Designing an antibody Fv against LptC

The starting design is an antibody Fv modelled against the strands and loops of LptC, the LPS export ABC transporter periplasmic protein from Cytophagales. Every structure and binding effect described here is computed, and none is measured.

Target: MWGCAREEKKPFQRYEGPQEEIFDVGVKYSEKGKVNVEMTTPVQLRYLNGDKVFPDSVNIVFYDSLGTQITTVRSDSGRYDNAKNIYVVTGNVIVVSILKQEYLYTSELNWNPVTRKVYNDKPNRIVRKRTSDVINGTGLDARQDFSEMSLRKVTGIVTMQ

Starting design: VH: QVQLVESGGGSVQPGRSLRLSCEASGFIFEIENMHWVRQPPGKGLEWVSSIAFLDGTTAYADSVKGRFTISRDNARNSLYLQMNSLRLEDTAFYYCAKPKFPSKPGSLYLHYWGQGTLVTVSS VL: QSVLTQPPSASGTPGQRVTISCSGSSSNIGSQYVYWYQQLPGTAPKLLIYRNNRRPSGVPDRFSGSRSGTSASLAISGLRSEDEADYYCAANDSSLTGKLVFGTGTKVTVL

Folding the sequences together gives this model.
């Protein structure tokens, strides 16, 4: 063993915990010199492979080209899969489309900031405040700004008074 | 910017009622857990009540349980504290507060506070 | 009712280090995250420390927190006149069904 006393050469146990802990985190994604997405969280744990874990809440804000907040996402926790460039947010996920007055409730969302797509294979409840429509469905495909959104299997539509 | 503005304080006699309001702006109110904290003049902070956004679950300090009711009106971006059967020891500045992030229920990360409204209970 | 105990006052001259203790129990500080709040005269409280020893953005690194056993401590190094304020620790308390508990408060005076 180089540099050590006469310890037996056992397989070196790798540190499996986070390489870095960062608190009060803000991550900004920009295009053409303008911030179009901001993610904030109280705690980020970064691992050697580039994966990240957000054990406390995640808040994501999407902006239009004028810097106006158009969509927000909150969850109880999240992670970043570095190999896939995908954020996964979990636990009491709420998406608010501010101008449309639409609320999406689900347990999990995947967000690919490179492709700008949001998706899941989970039950989703969409509440449209302007019409009082409630739409339930399984499987979501959307653009990150929610300008286009579809449910793969609609399971109910109710207009409430 | 996040703003929280309390109102409805005043002077009342013991046994009377008051309703406090907290007007909120600069964030999506209906997905936030909200809190009331009070401070008797010249004394320390005391948590009063909390309301969860997800299921509307409420919690109260033992000193106010059964007398105070926390509520919210998401359409008006307003938080309320109905204070019944007021006592001398309820004299305090009353603050509304919220977490910095849309946090888990029960998280004690109160980053934003209003300026407070004074309630005086005296004979 | 449970409270977290702090000394009623502390003082120092500019540039000195001031520490504030916060004594609790196993149901609060001993098992829960500790928070610290600063309250400048005539203002609302401001979160200074969260999760025992972390600073929100905008809080100077001369403020530091620690927790050991059922006690917590806030340290202010390089004391400045603008640090003259009341300071409160806080935590959840599991014996009170997860309710919040504040410390008795410490008035810091800059001499």
């Amino acid at each position: 063993m180089w540099g050590c006393a006469r310890e037996e050469k056992k397989p070196f146990q790798r540190y499996e915990g986070p390489q870095e802990e960062i608190f009060d985190v803000g991550v900004k994604y920009s295009e053409k010199g303008k911030v179009n997405v901001e993610m904030t969280t109280p705690v980020q744990l970064r691992y050697l492979n580039g994966d990240k874990v957000f054990p406390d809440s995640v808040n994501i804000v999407f902006y239009d080209s004028l810097g106006t907040q158009i969509t927000t996402v909150r969850s109880d926790s999240g992670r970043y899969d570095n190999a896939k460039n995908i954020y996964v947010v979990t636990g009491n996920v709420i998406v608010v489309s501010i101008l449309k007055q639409e609320y999406l409730y689900t347990s999990e969302l995947n967000w690919n900031p490179v492709t700008r797509k949001v998706y899941n294979d989970k039950p989703n409840r969409i509440v449209r405040k302007r019409t009082s429509d409630v739409i339930n469905g399984t499987g979501l495909d959307a653009r990150q700004d929610f300008s286009e959104m579809s449910l793969r299997k609609v399971t109910g539509i109710v207009t409430m008074q | 910017q996040v703003q929280l503005v309390e109102s409805g304080g005043g002077s009342v006699q013991p046994g009377r009622s008051l309703r406090l309001s907290c007007e909120a702006s600069g964030f999506i109110f209906e997905i936030e857990n909200m809190h009331w904290v009070r401070q008797p003049p010249g004394k320390g902070l005391e948590w009063v009540s909390s309301i969860a956004f997800l299921d509307g679950t409420t919690a109260y300090a033992d000193s106010v349980k059964g007398r105070f009711t926390i509520s919210r009106d998401n359409a008006r971006n307003s938080l309320y504290l109905q204070m019944n059967s007021l006592r001398l020891e309820d004299t305090a500045f009353y603050y509304c507060a919220k977490p910095k992030f849309p946090s888990k229920p029960g998280s004690l990360y109160l980053h934003y506070w209003g300026q407070g409204t004074l309630v005086t209970v005296s004979s | 009712q449970s409270v977290l105990t702090q000394p009623p006052s502390a003082s120092g001259t500019p540039g000195q280090r001031v520490t504030i203790s916060c004594s609790g129990s196993s149901s609060n500080i001993g098992s829960q995250y500790v928070y610290w709040y600063q309250q400048l005269p005539g203002t609302a409280p401001k979160l200074l420390i969260y999760r025992n020893n972390r600073r929100p953005s905008g809080v100077p690194d001369r403020f530091s927190g620690s927790r050991s056993g059922t006690s917590a401590s806030l340290a202010i190094s390089g004391l400045r006149s603008e640090d003259e304020a009341d300071y409160y620790c806080a935590a959840n308390d599991s014996s009170l069904t997860g309710k919040l508990v504040f410390g008795t408060g410490t008035k810091v005076t800059v001499l």

Numbering is sequential along each chain. Binder residues are marked VH or VL, and unmarked residues are the target's.

In CDR-H1, VH I28 rests on T72 and V96, while VH E30 reaches Y103 and K129. VH I31 and the CDR-H2 residue VH F53 meet I94, and VH L54 touches N92. CDR-H3 stretches from D24 across T40, T41 and P42 to R74 and D76. The framework residue VL Y50 and CDR-L2 cover the area around F23.

1. What does combining VH F101V, S103F and K104F do to binding? Prediction: it weakens binding greatly. In the starting CDR-H3, VH F101 lies across T40, T41 and P42, and VH S103 and K104 hydrogen-bond to R74 and the P55 backbone. The variant has no reliable pose. Shrinking one ring while putting two others in polar surroundings may spoil the fit, but the three effects cannot be separated.

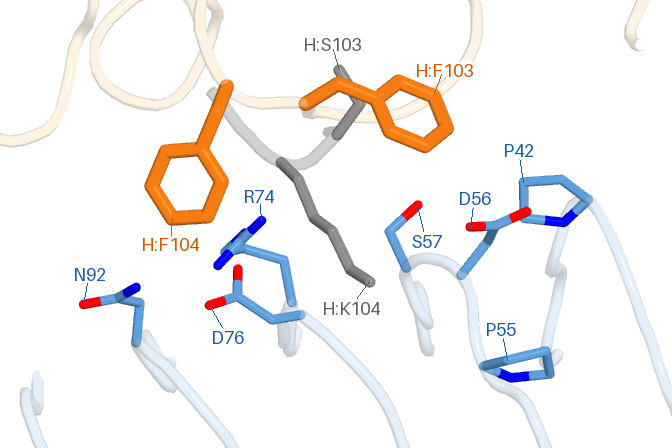
VH K104F and S103F, laid onto the earlier pose near D56, R74 and D76, with old side chains gray, new ones orange and target residues blue. These views use one predicted model apiece and draw its polar contacts as dashes; the discussion ignores those that don't recur across predictions.

2. Is the VH E30N variant an upgrade or a downgrade? Prediction: a downgrade. Asparagine keeps this CDR-H1 position's hydrogen bond and contact with Y103 but loses the salt bridge to K129, and VH I28 trades V96 for I98. The negative charge probably matters here, since a shorter, neutral amide cannot pair with lysine in the same way.

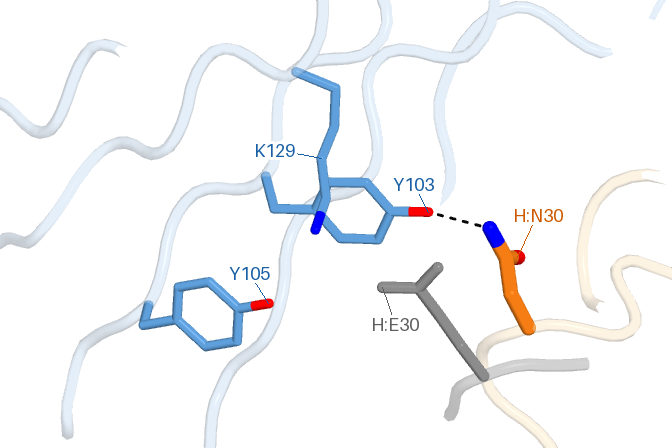
VH E30N with target Y103, Y105 and K129.

3. Does the set VH I28W, K100S and S103G sacrifice binding strength? Prediction: yes, a great deal. Beforehand, VH I28 sits against T72 and V96, VH K100 pairs with D24, and the VH S103 backbone bonds to R74. Afterwards, the Fv cannot be placed with confidence. Tryptophan's bulk, the missing charge and glycine's flexibility are all possible causes.

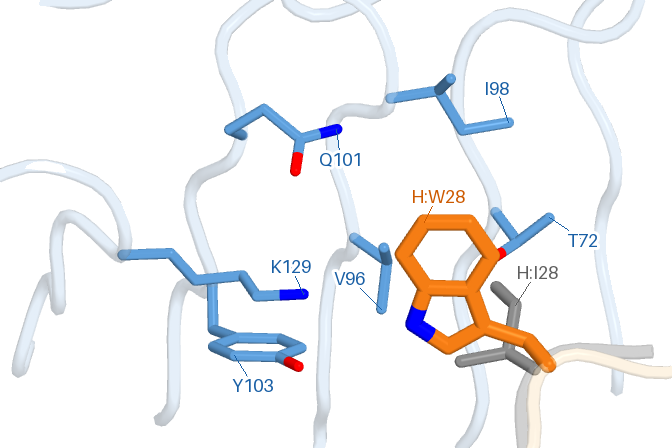
VH I28W with target T72, V96, I98 and Y103.

4. What do VH I31A, VH K104V and VL S57A together do to binding? Prediction: they weaken it. The original residues touch I94, the P55 backbone and D76, and D24, respectively. The replacements offer less hydrophobic surface at the first site and no side-chain hydrogen bonds at the other two. With the new pose uncertain, none can be singled out.

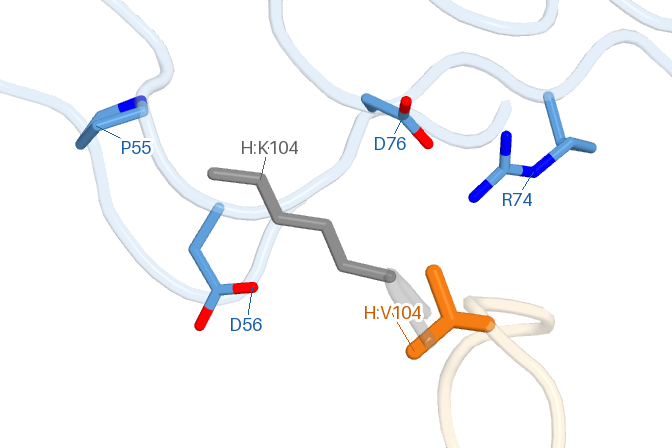
VH K104V with target P55, D56, R74 and D76.

5. Is the variant with VH F101D, VL Y50W and VL P56N an upgrade or a downgrade? Prediction: a large downgrade. Aspartate replaces the ring covering T40 to P42, tryptophan enlarges the residue meeting F23 and P42, and asparagine replaces a proline that only grazes D24. No dependable pose emerges. Burying a negative charge near D24 could be costly, though the VL mutations may contribute.

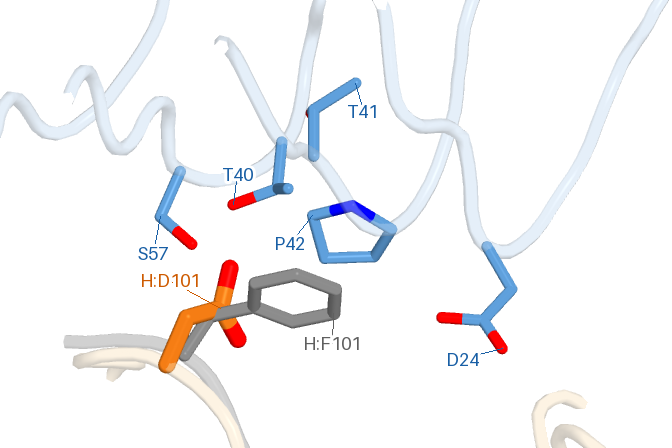
VH F101D, laid onto the earlier pose, with target D24, T40, T41 and P42.

6. Does VH F101R sacrifice binding strength? Prediction: yes, severely. This mutation alone exchanges the ring on T40, T41 and P42 for a flexible, charged chain, and the model no longer settles on a pose. The patch seems to need a broad nonpolar face, which would fit steps 1 and 5 too.

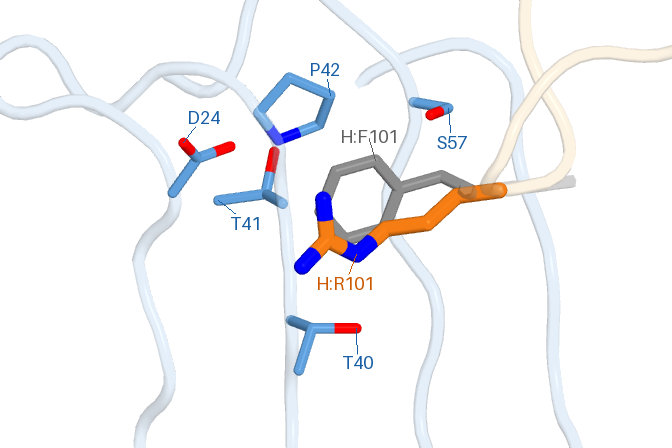
VH F101R with target D24, T40, T41 and P42.

7. What does VL R54L do to binding? Prediction: nothing notable; binding holds steady. Leucine keeps this CDR-L2 position against F23 but gives up the salt bridge to E21, and VL Y50 loses touch with F23. The charge pair appears dispensable, perhaps because water competes for it. The starting design stays in place.

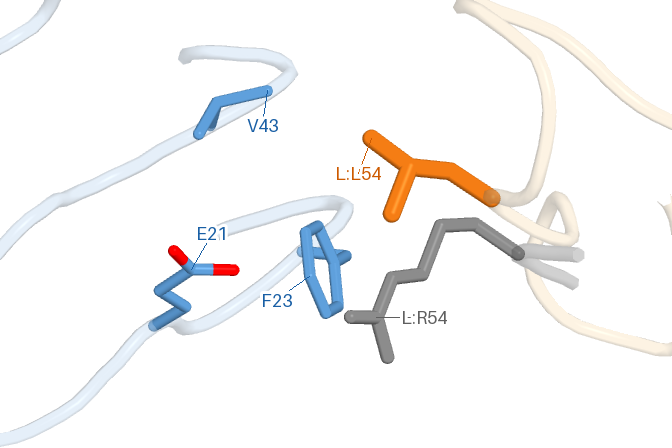
VL R54L with target E21, F23 and V43.

8. Is VH Y109R an upgrade or a downgrade? Prediction: neither; a sideways move. The CDR-H3 tyrosine hardly reaches D24, whereas arginine forms a salt bridge with it. The pose shifts, bringing VL R51 onto F23 but breaking the bonds from VL Y50 to P42 and VL R54 to E21. Gains and losses may cancel.

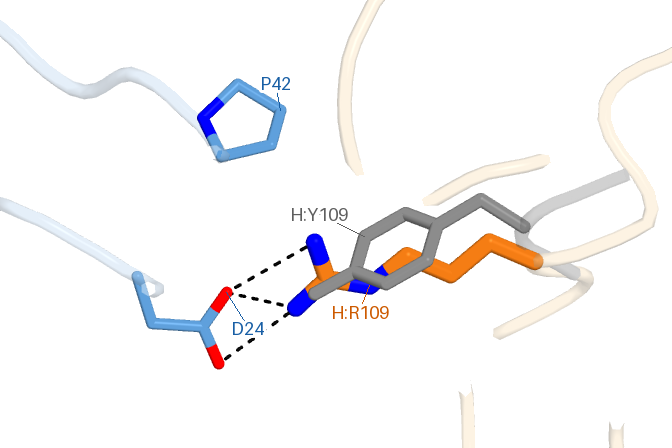
VH Y109R with target D24 and P42.

9. Does VH Y109W sacrifice binding strength? Prediction: no, strength is preserved. The larger ring turns a glancing contact with D24 into fuller contact with D24 and P42. The position evidently has room, but filling it brings no clear benefit, so the tyrosine stays.

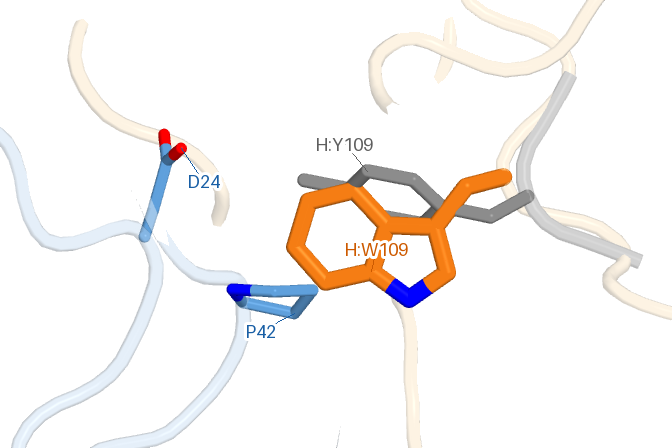
VH Y109W with target D24 and P42.

10. What does VL Y50F do to binding? Prediction: it strengthens binding. Removing the hydroxyl from this framework residue ends its hydrogen bond to the P42 backbone, while the ring stays against F23. That bond may not have repaid the cost of taking the hydroxyl out of water, though the contacts alone do not explain the gain. This becomes the best design so far.

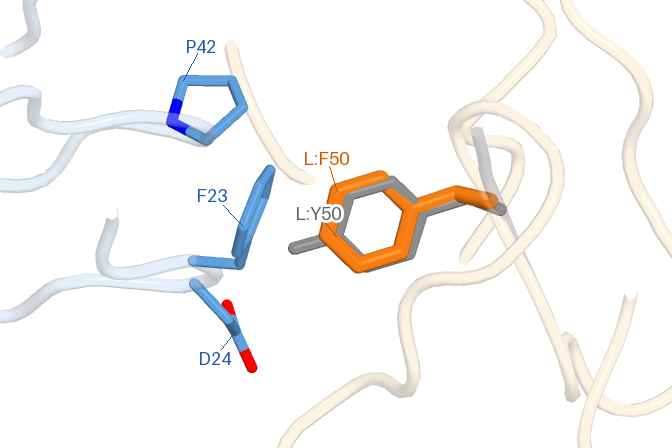
VL Y50F with target F23, D24 and P42.

11. Is VH S103A an upgrade or a downgrade? Prediction: neither. In the best design so far, this serine only brushes S57 and R74. Alanine makes a backbone hydrogen bond to R74, which needs no hydroxyl. Either small residue seems to fit, and serine is kept.

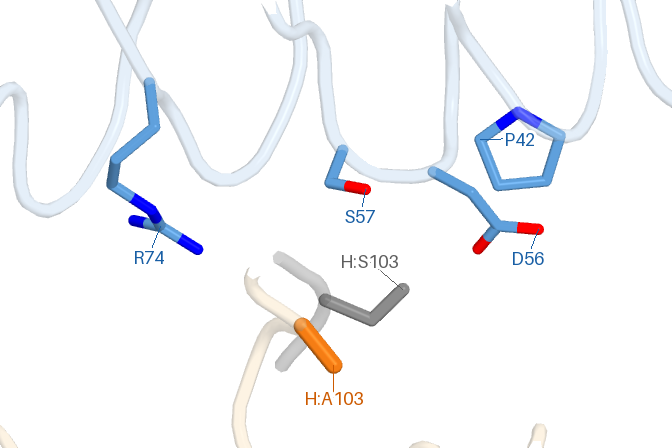
VH S103A with target D56, S57 and R74.

12. Does VH P105K sacrifice binding strength? Prediction: no, strength improves. Neither residue makes lasting contact with the target. Elsewhere, VH S103 gains a hydrogen bond to D56 and VL F50 meets D24, while VH P102 loses its close fit against R74, VL R51 leaves V43 and VL R54 leaves E21. Removing proline may let CDR-H3 settle differently, but the cause is unclear. The mutation is carried forward.

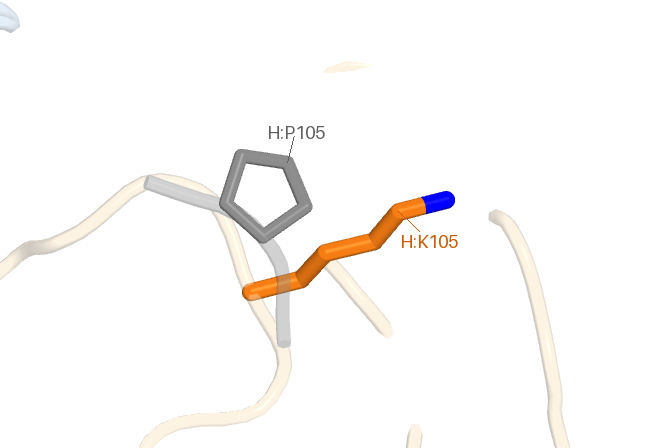
VH P105K, with no target residue close enough to draw.

13. What do VH I28T, E32Q and Y109R together do to binding? Prediction: they strengthen it. VH I28 touched only V96; threonine keeps that contact, fits against T72 and hydrogen-bonds to Q69 and T72. VH 32 has no stable contact before or after. As the pose shifts, VH R109 takes over the D24 salt bridge from VH K100, and VH P102 nestles against R74 again. Threonine plausibly suits this partly polar site, and arginine alone was neutral in step 8, but the credit belongs to the set. All three join the best design so far.

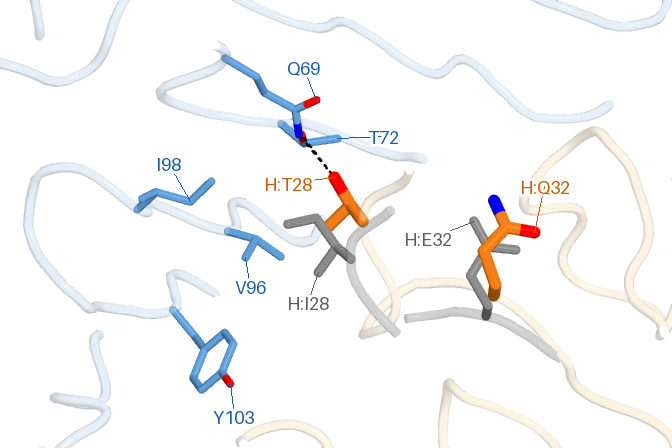
VH I28T and E32Q with target Q69, T72 and V96.

14. Is the variant with VH I31L, F101L and S103L an upgrade or a downgrade? Prediction: a large downgrade. VH L31 keeps I94 but loses R74. VH L101 leaves D24 and T40, holding T41 and P42 and adding N59. VH L103 swaps the hydrogen bond to D56 for contact with P42. The pose moves, and although VH K104 gains hydrogen bonds, VH T28 loses both of its own. Hydrophobicity apparently cannot replace shape, though no one leucine can be blamed.

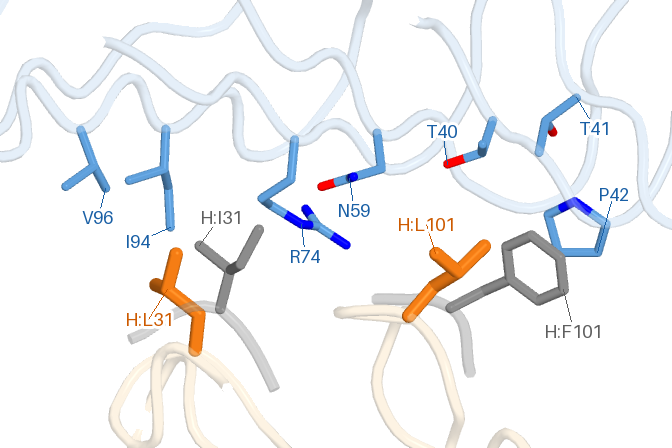
VH F101L and I31L with target T40, T41, P42, R74 and I94.

15. Does VL F50Y sacrifice binding strength? Prediction: no, strength is preserved. Phenylalanine now only skims D24, and the restored hydroxyl hydrogen-bonds to it, instead of to P42 as before. The preference seen in step 10 thus seems to depend on the surrounding pose. Phenylalanine stays.

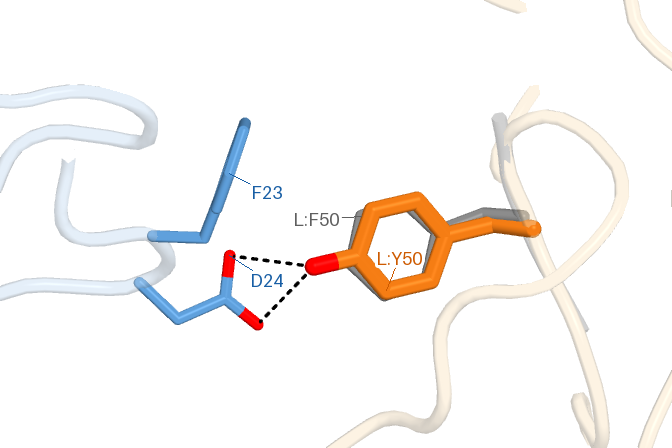
VL F50Y with target F23 and D24.

16. What does VH T57S do to binding? Prediction: nothing notable. Neither threonine nor serine at this CDR-H2 position holds a contact with the target, so the lost methyl group probably has little to affect. The best design so far is unchanged.

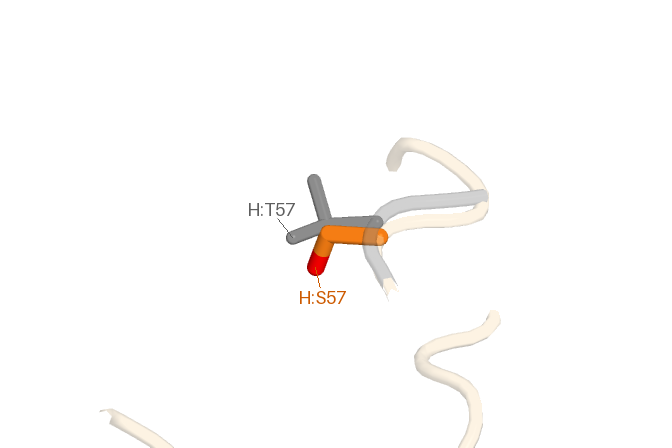
VH T57S, with no target residue near enough to show.

17. Is the variant with VH A52R, VL F50Y and VL T97G an upgrade or a downgrade? Prediction: neither; a sideways move. The tyrosine again bonds to D24, as in step 15. VH 52 in CDR-H2 and VL 97 in CDR-L3 make no persistent target contact in either form, which may be why they tolerate such changes. None is adopted.

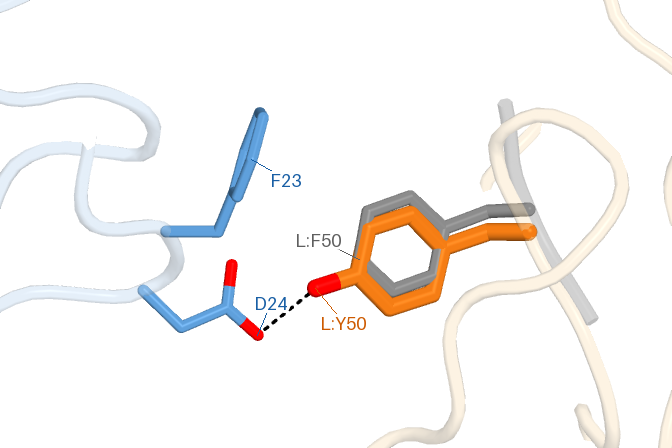
VL F50Y in the triple variant, with target F23 and D24.

The best design overall comes from step 13 and carries VH I28T, E32Q, P105K and Y109R with VL Y50F. It is predicted to bind far better than the start, and its interface is modelled with confidence.

Final design: VH: QVQLVESGGGSVQPGRSLRLSCEASGFTFEIQNMHWVRQPPGKGLEWVSSIAFLDGTTAYADSVKGRFTISRDNARNSLYLQMNSLRLEDTAFYYCAKPKFPSKKGSLRLHYWGQGTLVTVSS VL: QSVLTQPPSASGTPGQRVTISCSGSSSNIGSQYVYWYQQLPGTAPKLLIFRNNRRPSGVPDRFSGSRSGTSASLAISGLRSEDEADYYCAANDSSLTGKLVFGTGTKVTVL

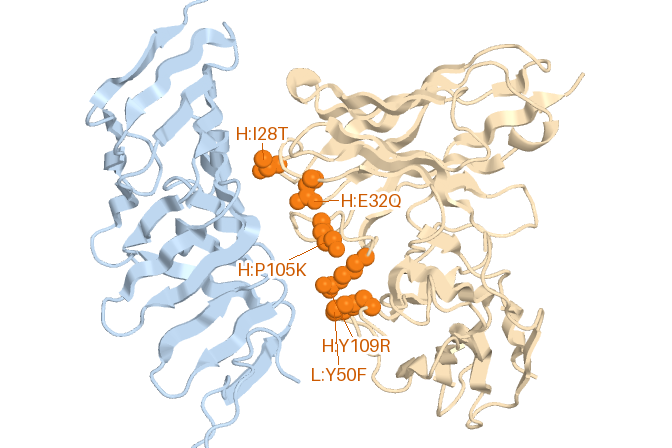
The final complex, with the target pale blue, the binder pale orange and side chains that differ from the start as orange spheres.

What does this target want from a binder? The predictions favor phenylalanine at VH 101 over T40 to P42, and glutamate at VH 30 facing Y103 and K129. They favor keeping nonpolar side chains at VH 31 and 53 against I94 and R74, VH P102 beside R74, and a small residue at VH 103, although these are less directly tested. VH T28 bonding to Q69 and T72 and VH R109 pairing with D24 are favored as part of a set with VH Q32. Lysine is preferred to proline at VH 105, and either phenylalanine or tyrosine serves at VL 50 in the final pose. VL R51 and R54 cover F23, with no apparent need for a salt bridge to E21.

The predictions argue against putting a charge at VH 101, removing the charge at VH 30, or rebuilding several central contacts at once. An added bond alone does not promise a better design.